Scientist: A lone phenylalanine is the only aromatic residue in this mostly helical site on DarP, a bacterial ribosome maturation protein. Our binder is a nanobody, numbered sequentially along its chain.

The target is: MTDFIHGDTWDEEEGKSKSQVKREMHELQKLGEELVALSAAARAKVPLDDELKDALQLADKLGNKREALRRHIQFIGRLMRSRDLEPIEQALAILRNTNQAATRQFHKVEHWRDKLLSDNDALTEFIAAYPDVDVQQLRQLIRNAKKEQEKQQPPKYYRELFQLIKPLIITE

The starting nanobody is: QVQLQESGGGLVQAGGSLRLSCAASGNISLYLSMGWYRQAPGKEREFVAAIDSDGSTKYADSVKGRFTISRDNAKNTVYLQMNSLKPEDTAVYYCASKGGLYWGQGTQVTVSS

Modelled complex:
């Protein structure tokens, strides 16, 4: 017999069933996994109290001890039961969305760069979309990047082309 | 949703070198801490190295001084330079986020004596 099948026996916590408590602990464990995975810069943006910060620092130290880390993530999940998670969830939602948006914008710059190097019509399309571009500099970088690719040279102008168009495409 | 792809594995003589690459989709390295793990046949997966968004690094004792983790933000890629390779380094090497949230498919490294 499994514990999560047996009836609607309510947990001591505020009228929740045993099934609800188990689902919530699984969600908290996933939240703990995400907090552990965050870079230091991203984690600094999450409103964490000292107890959670200390627990996450220990998780960082356990990185080469997989079973101990697994158990410690479960402990982090339990710590989160005793506090208001809304500020943490809101910060994580912003980080997830910002990362996805940044990823899409970065790929858009890469797409334009590669298109400018492979499609003869792309220059006209780009100027129409981003009329503030220095057209003469853009043409020069495209020509030079094509030459370095043909000669199998280091991708100096390929990288410079990205840097030229990036601030026009990504305005923040 | 994050995709990780390792490359650069192969067969090498003891004492040799390899460089592994891990390409990540988008600019994910600024969001997640990244690392390398390895799994030898019949053994559990073990930590090798990690790098954070600020460039700080961490290494397993067994690889300190021989392996170097690095990143190239322009390519959104993490590298593992492996020098002075030993037969004991033979394993499948995985790129992963810290804590194992995202994993690559692995690349085989074989070090012959």
């Amino acid at each position: 017999m499994t514990d999560f099948i047996h009836g609607d026996t309510w947990d001591e916590e505020e009228g929740k069933s045993k099934s609800q408590v188990k689902r919530e602990m699984h969600e908290l464990q996933k939240l703990g996994e995400e907090l552990v995975a965050l870079s230091a810069a991203a984690r600094a943006k999450v409103p964490l109290d000292d107890e959670l910060k200390d627990a996450l620092q220990l998780a960082d130290k356990l990185g080469n001890k997989r079973e101990a880390l697994r158990r410690h993530i479960q402990f982090i999940g339990r710590l989160m039961r005793s506090r208001d998670l809304e500020p943490i969830e809101q910060a994580l939602a912003i980080l997830r969305n910002t990362n996805q948006a940044a990823t899409r914008q970065f790929h858009k710059v890469e797409h334009w760069r590669d298109k400018l190097l492979s499609d003869n019509d792309a220059l006209t399309e780009f100027i129409a979309a981003y009329p503030d571009v220095d057209v003469q500099q853009l043409r020069q970088l495209i020509r030079n990047a094509k030459k370095e690719q043909e000669k199998q040279q280091p991708p100096k102008y390929y990288r410079e082309l990205f840097q030229l168009i990036k601030p026009l495409i990504i305005t923040e | 949703q994050v995709q990780l792809q390792e490359s650069g594995g192969g067969l090498v003589q003891a004492g040799g070198s390899l460089r592994l690459s891990c390409a990540a989709s988008g600019n994910i390295s600024l969001y997640l801490s990244m690392g390398w793990y390895r799994q030898a046949p019949g053994k559990e997966r073990e930590f090798v190295a990690a790098i954070d968004s600020d460039g700080s690094t961490k290494y397993a004792d067994s690889v300190k001084g021989r392996f170097t983790i690095s990143r190239d933000n322009a390519k959104n890629t993490v590298y593992l330079q492996m020098n002075s390779l030993k037969p004991e380094d033979t394993a499948v090497y995985y790129c992963a986020s810290k804590g194992g949230l995202y994993w690559g498919q692995g690349t085989q490294v074989t070090v012959s004596s």

Colleague: Every structure and binding effect we discuss is a model's prediction, and none is an experimental finding. The starting nanobody has no reliable placement on the target. Each variant is compared with the best design so far, the parent sequence.

Scientist: What happens with Tyr31Met and Ser33Asp in CDR1, plus Lys98Tyr in CDR3?

Colleague: Predicted affinity is lower. The variant loses a positive charge and gains a negative one, but neither it nor the parent sequence docks convincingly, so contacts offer no explanation.

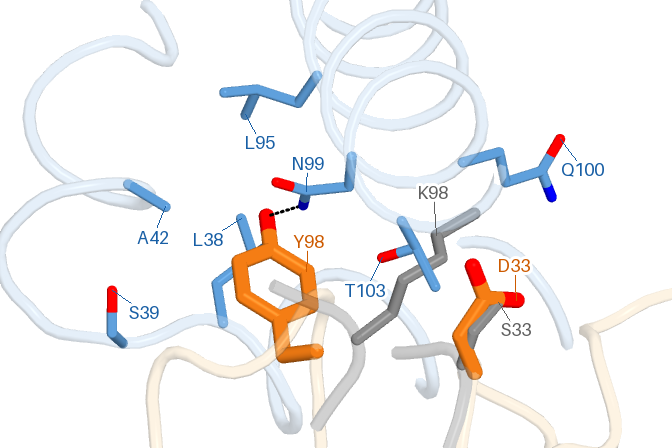
Lys98Tyr and Ser33Asp near target Leu38, Ser39 and Asn99, with the old binder overlaid on the new pose, old side chains gray, new ones orange and target residues blue. Throughout, dashed lines are the polar contacts of just the one model drawn; the text follows the consensus of the predictions, so the two can differ.

Scientist: And Gly26Ser, in CDR1?

Colleague: It is predicted to bind more weakly. Serine restricts the backbone more than glycine does, though with the placement still uncertain I can't say whether that matters.

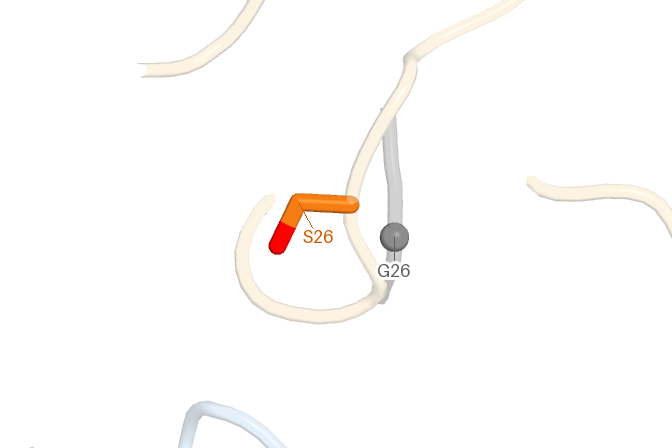
Gly26Ser, with the old binder overlaid on the new pose and no target residue near enough to draw.

Scientist: What about Asn27Ile with Leu32Lys, in the same loop?

Colleague: The pair lowers predicted affinity. One position turns hydrophobic and the other charged, and there is no dependable structure to interpret.

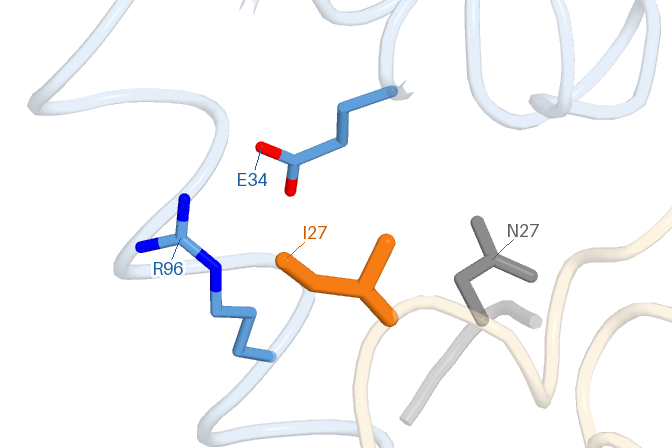
Asn27Ile near target Glu34 and Arg96, with the old binder overlaid on the new pose.

Scientist: How does Leu32Arg do alone?

Colleague: Predicted affinity is lower. Both variants with a positive charge here fare worse, which may indicate a preference for leucine, but neither has a trustworthy pose.

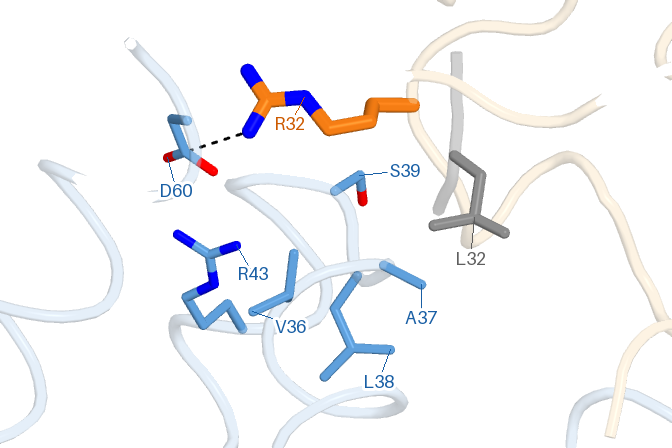
Leu32Arg near target Ala37, Leu38, Arg43 and Asp60, with the old binder overlaid on the new pose.

Scientist: And Tyr31Arg?

Colleague: That variant is predicted to bind more weakly. Exchanging the aromatic ring for a long, charged side chain leaves the docking unresolved.

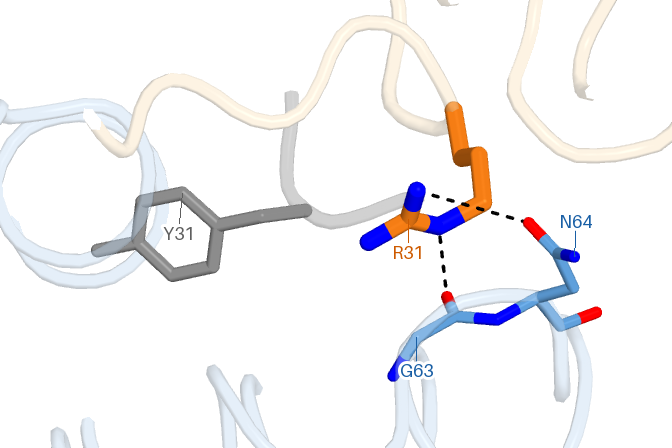
Tyr31Arg near target Gly63 and Asn64, with the old binder overlaid on the new pose.

Scientist: What does Gly26Asn do together with Lys98Trp?

Colleague: Predicted affinity comes out lower. Both side chains grow and a charge disappears, but the pose is too doubtful to show which change matters. The starting nanobody remains the parent sequence.

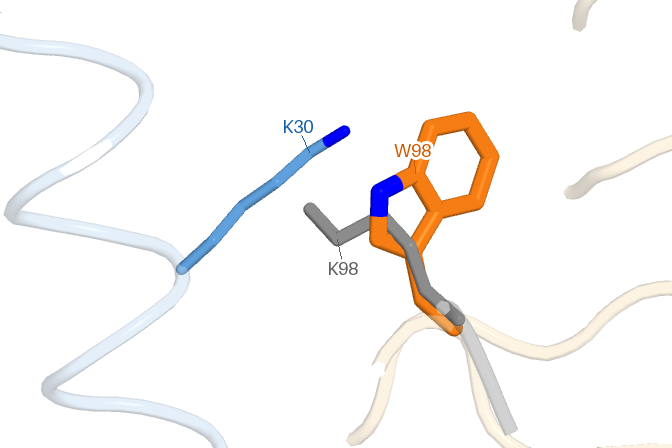
Lys98Trp near target Lys30, with the old binder overlaid on the new pose.

Scientist: How about Ser29Phe, Leu30Met and Tyr31His, side by side in CDR1?

Colleague: Predicted affinity is much higher, and this becomes the parent sequence. The nanobody now takes a definite position. The backbones of its Phe29 and Met30 hydrogen-bond to target Asn99, which Met30 also rests against.

The binder's His31 lies against target Ala42 and Leu95. Its backbone hydrogen-bonds to target Ser39, and its side chain to Thr98 and the backbone of Leu95. A compact ring that can both donate and accept hydrogen bonds plausibly suits this partly polar, partly hydrophobic spot. Still, the mutations arrive together, so none can take the credit alone.

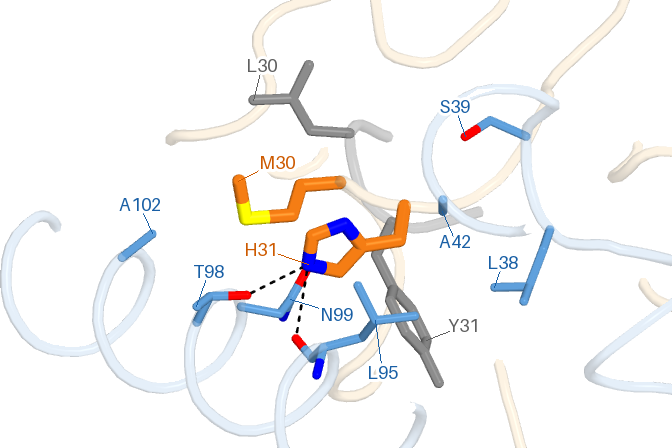
Tyr31His and Leu30Met with target Ser39, Ala42, Leu95, Thr98 and Asn99.

Scientist: What about Leu32Ile, with Asp52Asn and Ser53Asn in CDR2?

Colleague: The variant is predicted to bind far more weakly, and its placement becomes unreliable. In the parent sequence, Leu32 nestles against target Ala37 and Leu38, while Asp52 touches target Ser39 and Ser53 hydrogen-bonds to it. Branching close to the backbone at 32, or extra bulk at 53, might upset that fit, but the effects can't be separated.

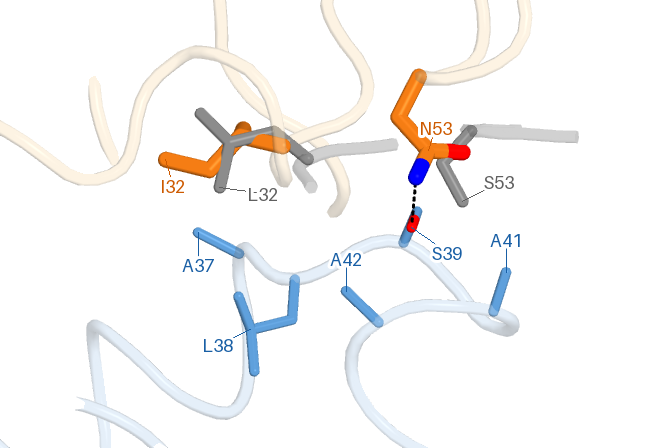
Leu32Ile and Ser53Asn with target Ala37, Leu38 and Ser39.

Scientist: And Ile28Thr with Phe29Tyr, in CDR1?

Colleague: Predicted affinity is much lower, with no convincing pose left. The binder's Ile28 sits against target Leu95 and Arg96, and threonine offers less hydrophobic surface. Tyrosine could in principle keep Phe29's backbone hydrogen bond to target Asn99, but its added hydroxyl may be unwelcome. Either mutation could be responsible.

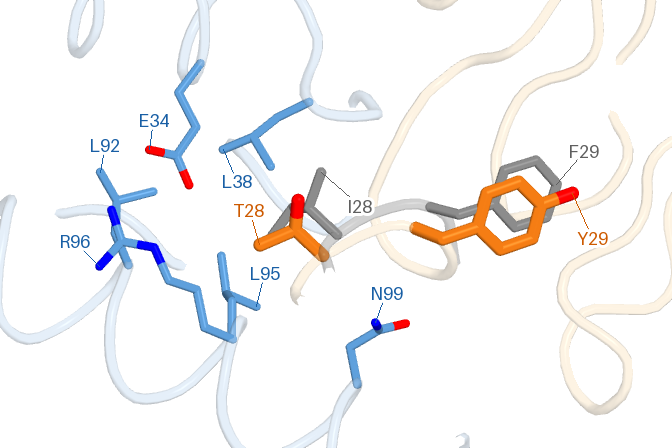
Ile28Thr and Phe29Tyr with target Leu92, Leu95, Arg96 and Asn99.

Scientist: What does Asn27Ala do by itself?

Colleague: It is predicted to bind more weakly. The binder's Asn27 touches target Arg96 and Gln100, whereas alanine keeps Arg96 and loses Gln100. A new backbone hydrogen bond to target Asn99 and a contact between binder Ile28 and target Glu34 apparently don't compensate. The longer, polar asparagine may suit these polar neighbors better.

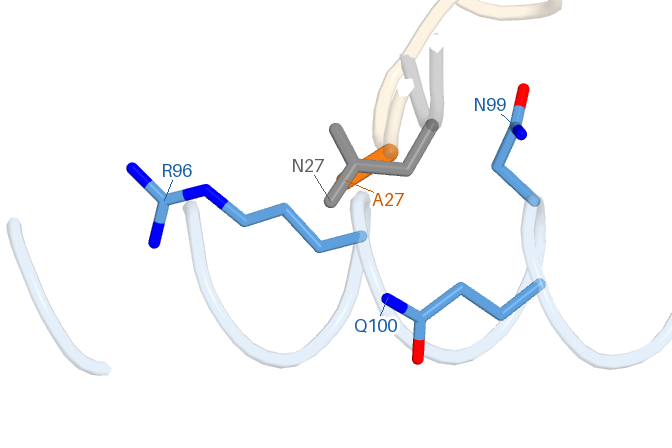
Asn27Ala with target Arg96, Asn99 and Gln100.

Scientist: How does Asp52Met in CDR2 fare with Lys98Leu in CDR3?

Colleague: Predicted affinity is far lower, and the docking turns uncertain. In the parent sequence, Lys98 forms a salt bridge with target Asp60, hydrogen-bonds to the backbone of Leu38 and touches Ala37, although it also lies near the like-charged Arg43. Leucine can make neither polar interaction. That is a plausible cause, but the binder's Asp52, beside target Ser39, changes too.

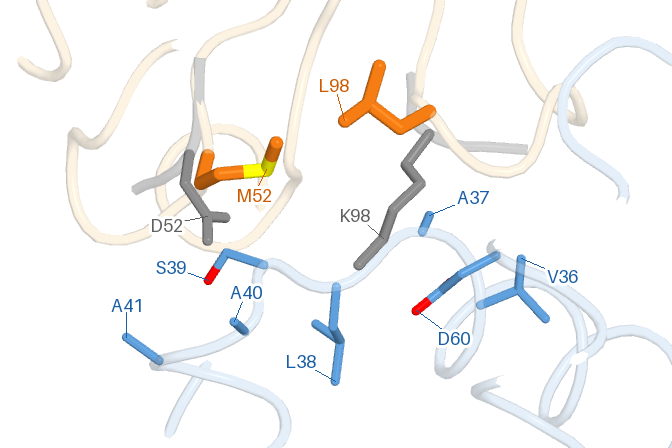
Lys98Leu and Asp52Met near target Leu38, Ser39 and Asp60, with the variant overlaid on the earlier pose.

Scientist: What about Ile28Leu in CDR1 and Gly99His in CDR3?

Colleague: This variant is predicted to bind more tightly and becomes the parent sequence. The binder's Leu28 keeps target Leu95 and Arg96 and also reaches Glu34. Its Gly99 only grazes target Gly63 and Leu69, whereas histidine lies against Asp60 and Gly63 and hydrogen-bonds to Asp60.

Elsewhere, binder Asn27 gains a hydrogen bond to target Arg96, and binder Leu101 meets target Ala37. Binder Ser33 loses its backbone hydrogen bond with Ala37, and Asp52 its contact with target Ser39. Fuller contact in both loops may outweigh those losses, though neither mutation is seen alone.

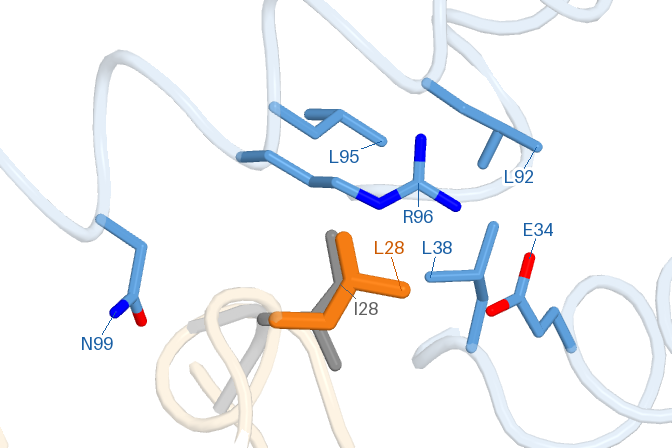
Ile28Leu with target Glu34, Leu95 and Arg96.

Scientist: And Met30Ile, in CDR1?

Colleague: Predicted affinity is lower. Both residues touch target Asn99 and hydrogen-bond to it through their backbone, so the contacts don't account for the difference. Flexible, unbranched methionine may simply fit more easily.

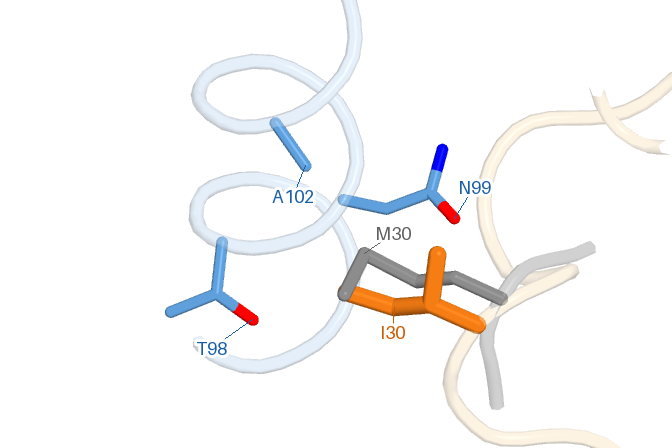
Met30Ile with target Thr98, Asn99 and Ala102.

Scientist: What happens with Ser33Pro, further along that loop?

Colleague: Predicted affinity is higher, so proline joins the parent sequence. Serine only brushes target Ala37 and Ser39, while proline settles against Ser39. Binder Met30 now touches target Thr98, and binder Lys98 gains a hydrogen bond to the backbone of target Val36, though the bond from binder Asn27 to target Arg96 goes. Proline's rigid ring may hold the loop in a suitable shape.

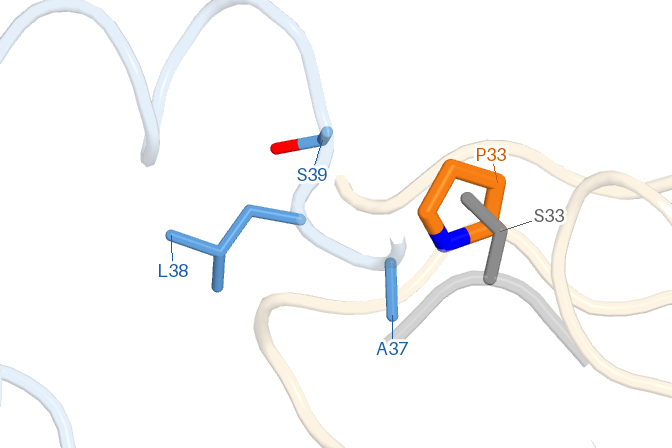
Ser33Pro with target Ala37, Leu38 and Ser39.

Scientist: How about Leu28Gln and Pro33Asn in CDR1, with Leu101Ile in CDR3?

Colleague: The variant is predicted to bind much more weakly. Binder Gln28 hydrogen-bonds to target Glu34 and still touches Arg96, but loses Leu95. Binder Asn33 keeps the contact with target Ser39 without proline's rigidity, and Lys98 loses its bond to target Val36. Binder Ile101 adds target Glu33 to its contacts with Val36 and Ala37, and Tyr102 also reaches Ala37. I suspect the lost hydrophobic contact and looser loop outweigh these additions, but no mutation is isolated.

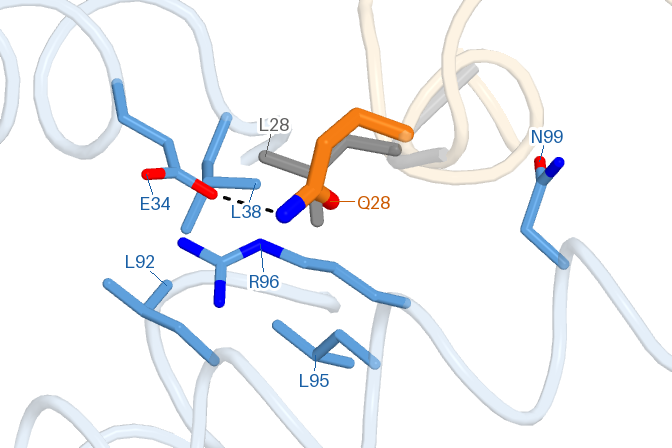
Leu28Gln with target Glu34, Leu95 and Arg96.

Scientist: Which design is best overall?

Colleague: The one carrying Ile28Leu, Ser29Phe, Leu30Met, Tyr31His, Ser33Pro and Gly99His. Its predicted affinity is much higher than the starting nanobody's, and its interface is modelled with confidence.

Its sequence is: QVQLQESGGGLVQAGGSLRLSCAASGNLFMHLPMGWYRQAPGKEREFVAAIDSDGSTKYADSVKGRFTISRDNAKNTVYLQMNSLKPEDTAVYYCASKHGLYWGQGTQVTVSS

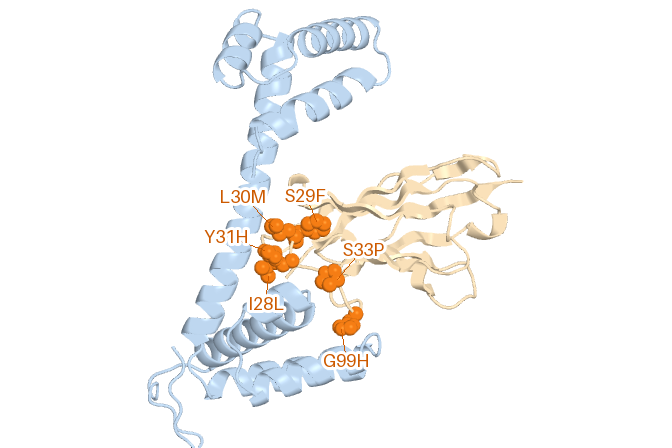
The whole final complex, with the target pale blue, the binder pale orange and side chains that differ from the start as orange spheres.

Scientist: So what does this target want from a binder?

Colleague: The predictions favor an interface led by CDR1. They favor binder Asn27 beside target Arg96 and Gln100, hydrophobic Leu28 against target Leu95, and the binder's Phe29, Met30 and His31 together, with backbone hydrogen bonds to target Asn99 and the histidine bridging Ser39, Leu95 and Thr98. Binder Leu32 and rigid Pro33 follow the target from Ala37 to Ser39, where Ser53 of CDR2 adds a hydrogen bond.

In CDR3, they favor Lys98 and His99 as polar partners for target Asp60, and Leu101 against target Val36 and Ala37. Framework Ala74 and Lys75 cover the target's lone aromatic at the site, Phe106, though no variant probes them.

They disfavor alanine at binder position 27 and isoleucine at 30. Arginine at 31 or 32 also fares worse, though only in uncertain poses. Polar residues at 28 and replacements for Lys98 look worth avoiding too, with the caution that each appears only alongside other mutations.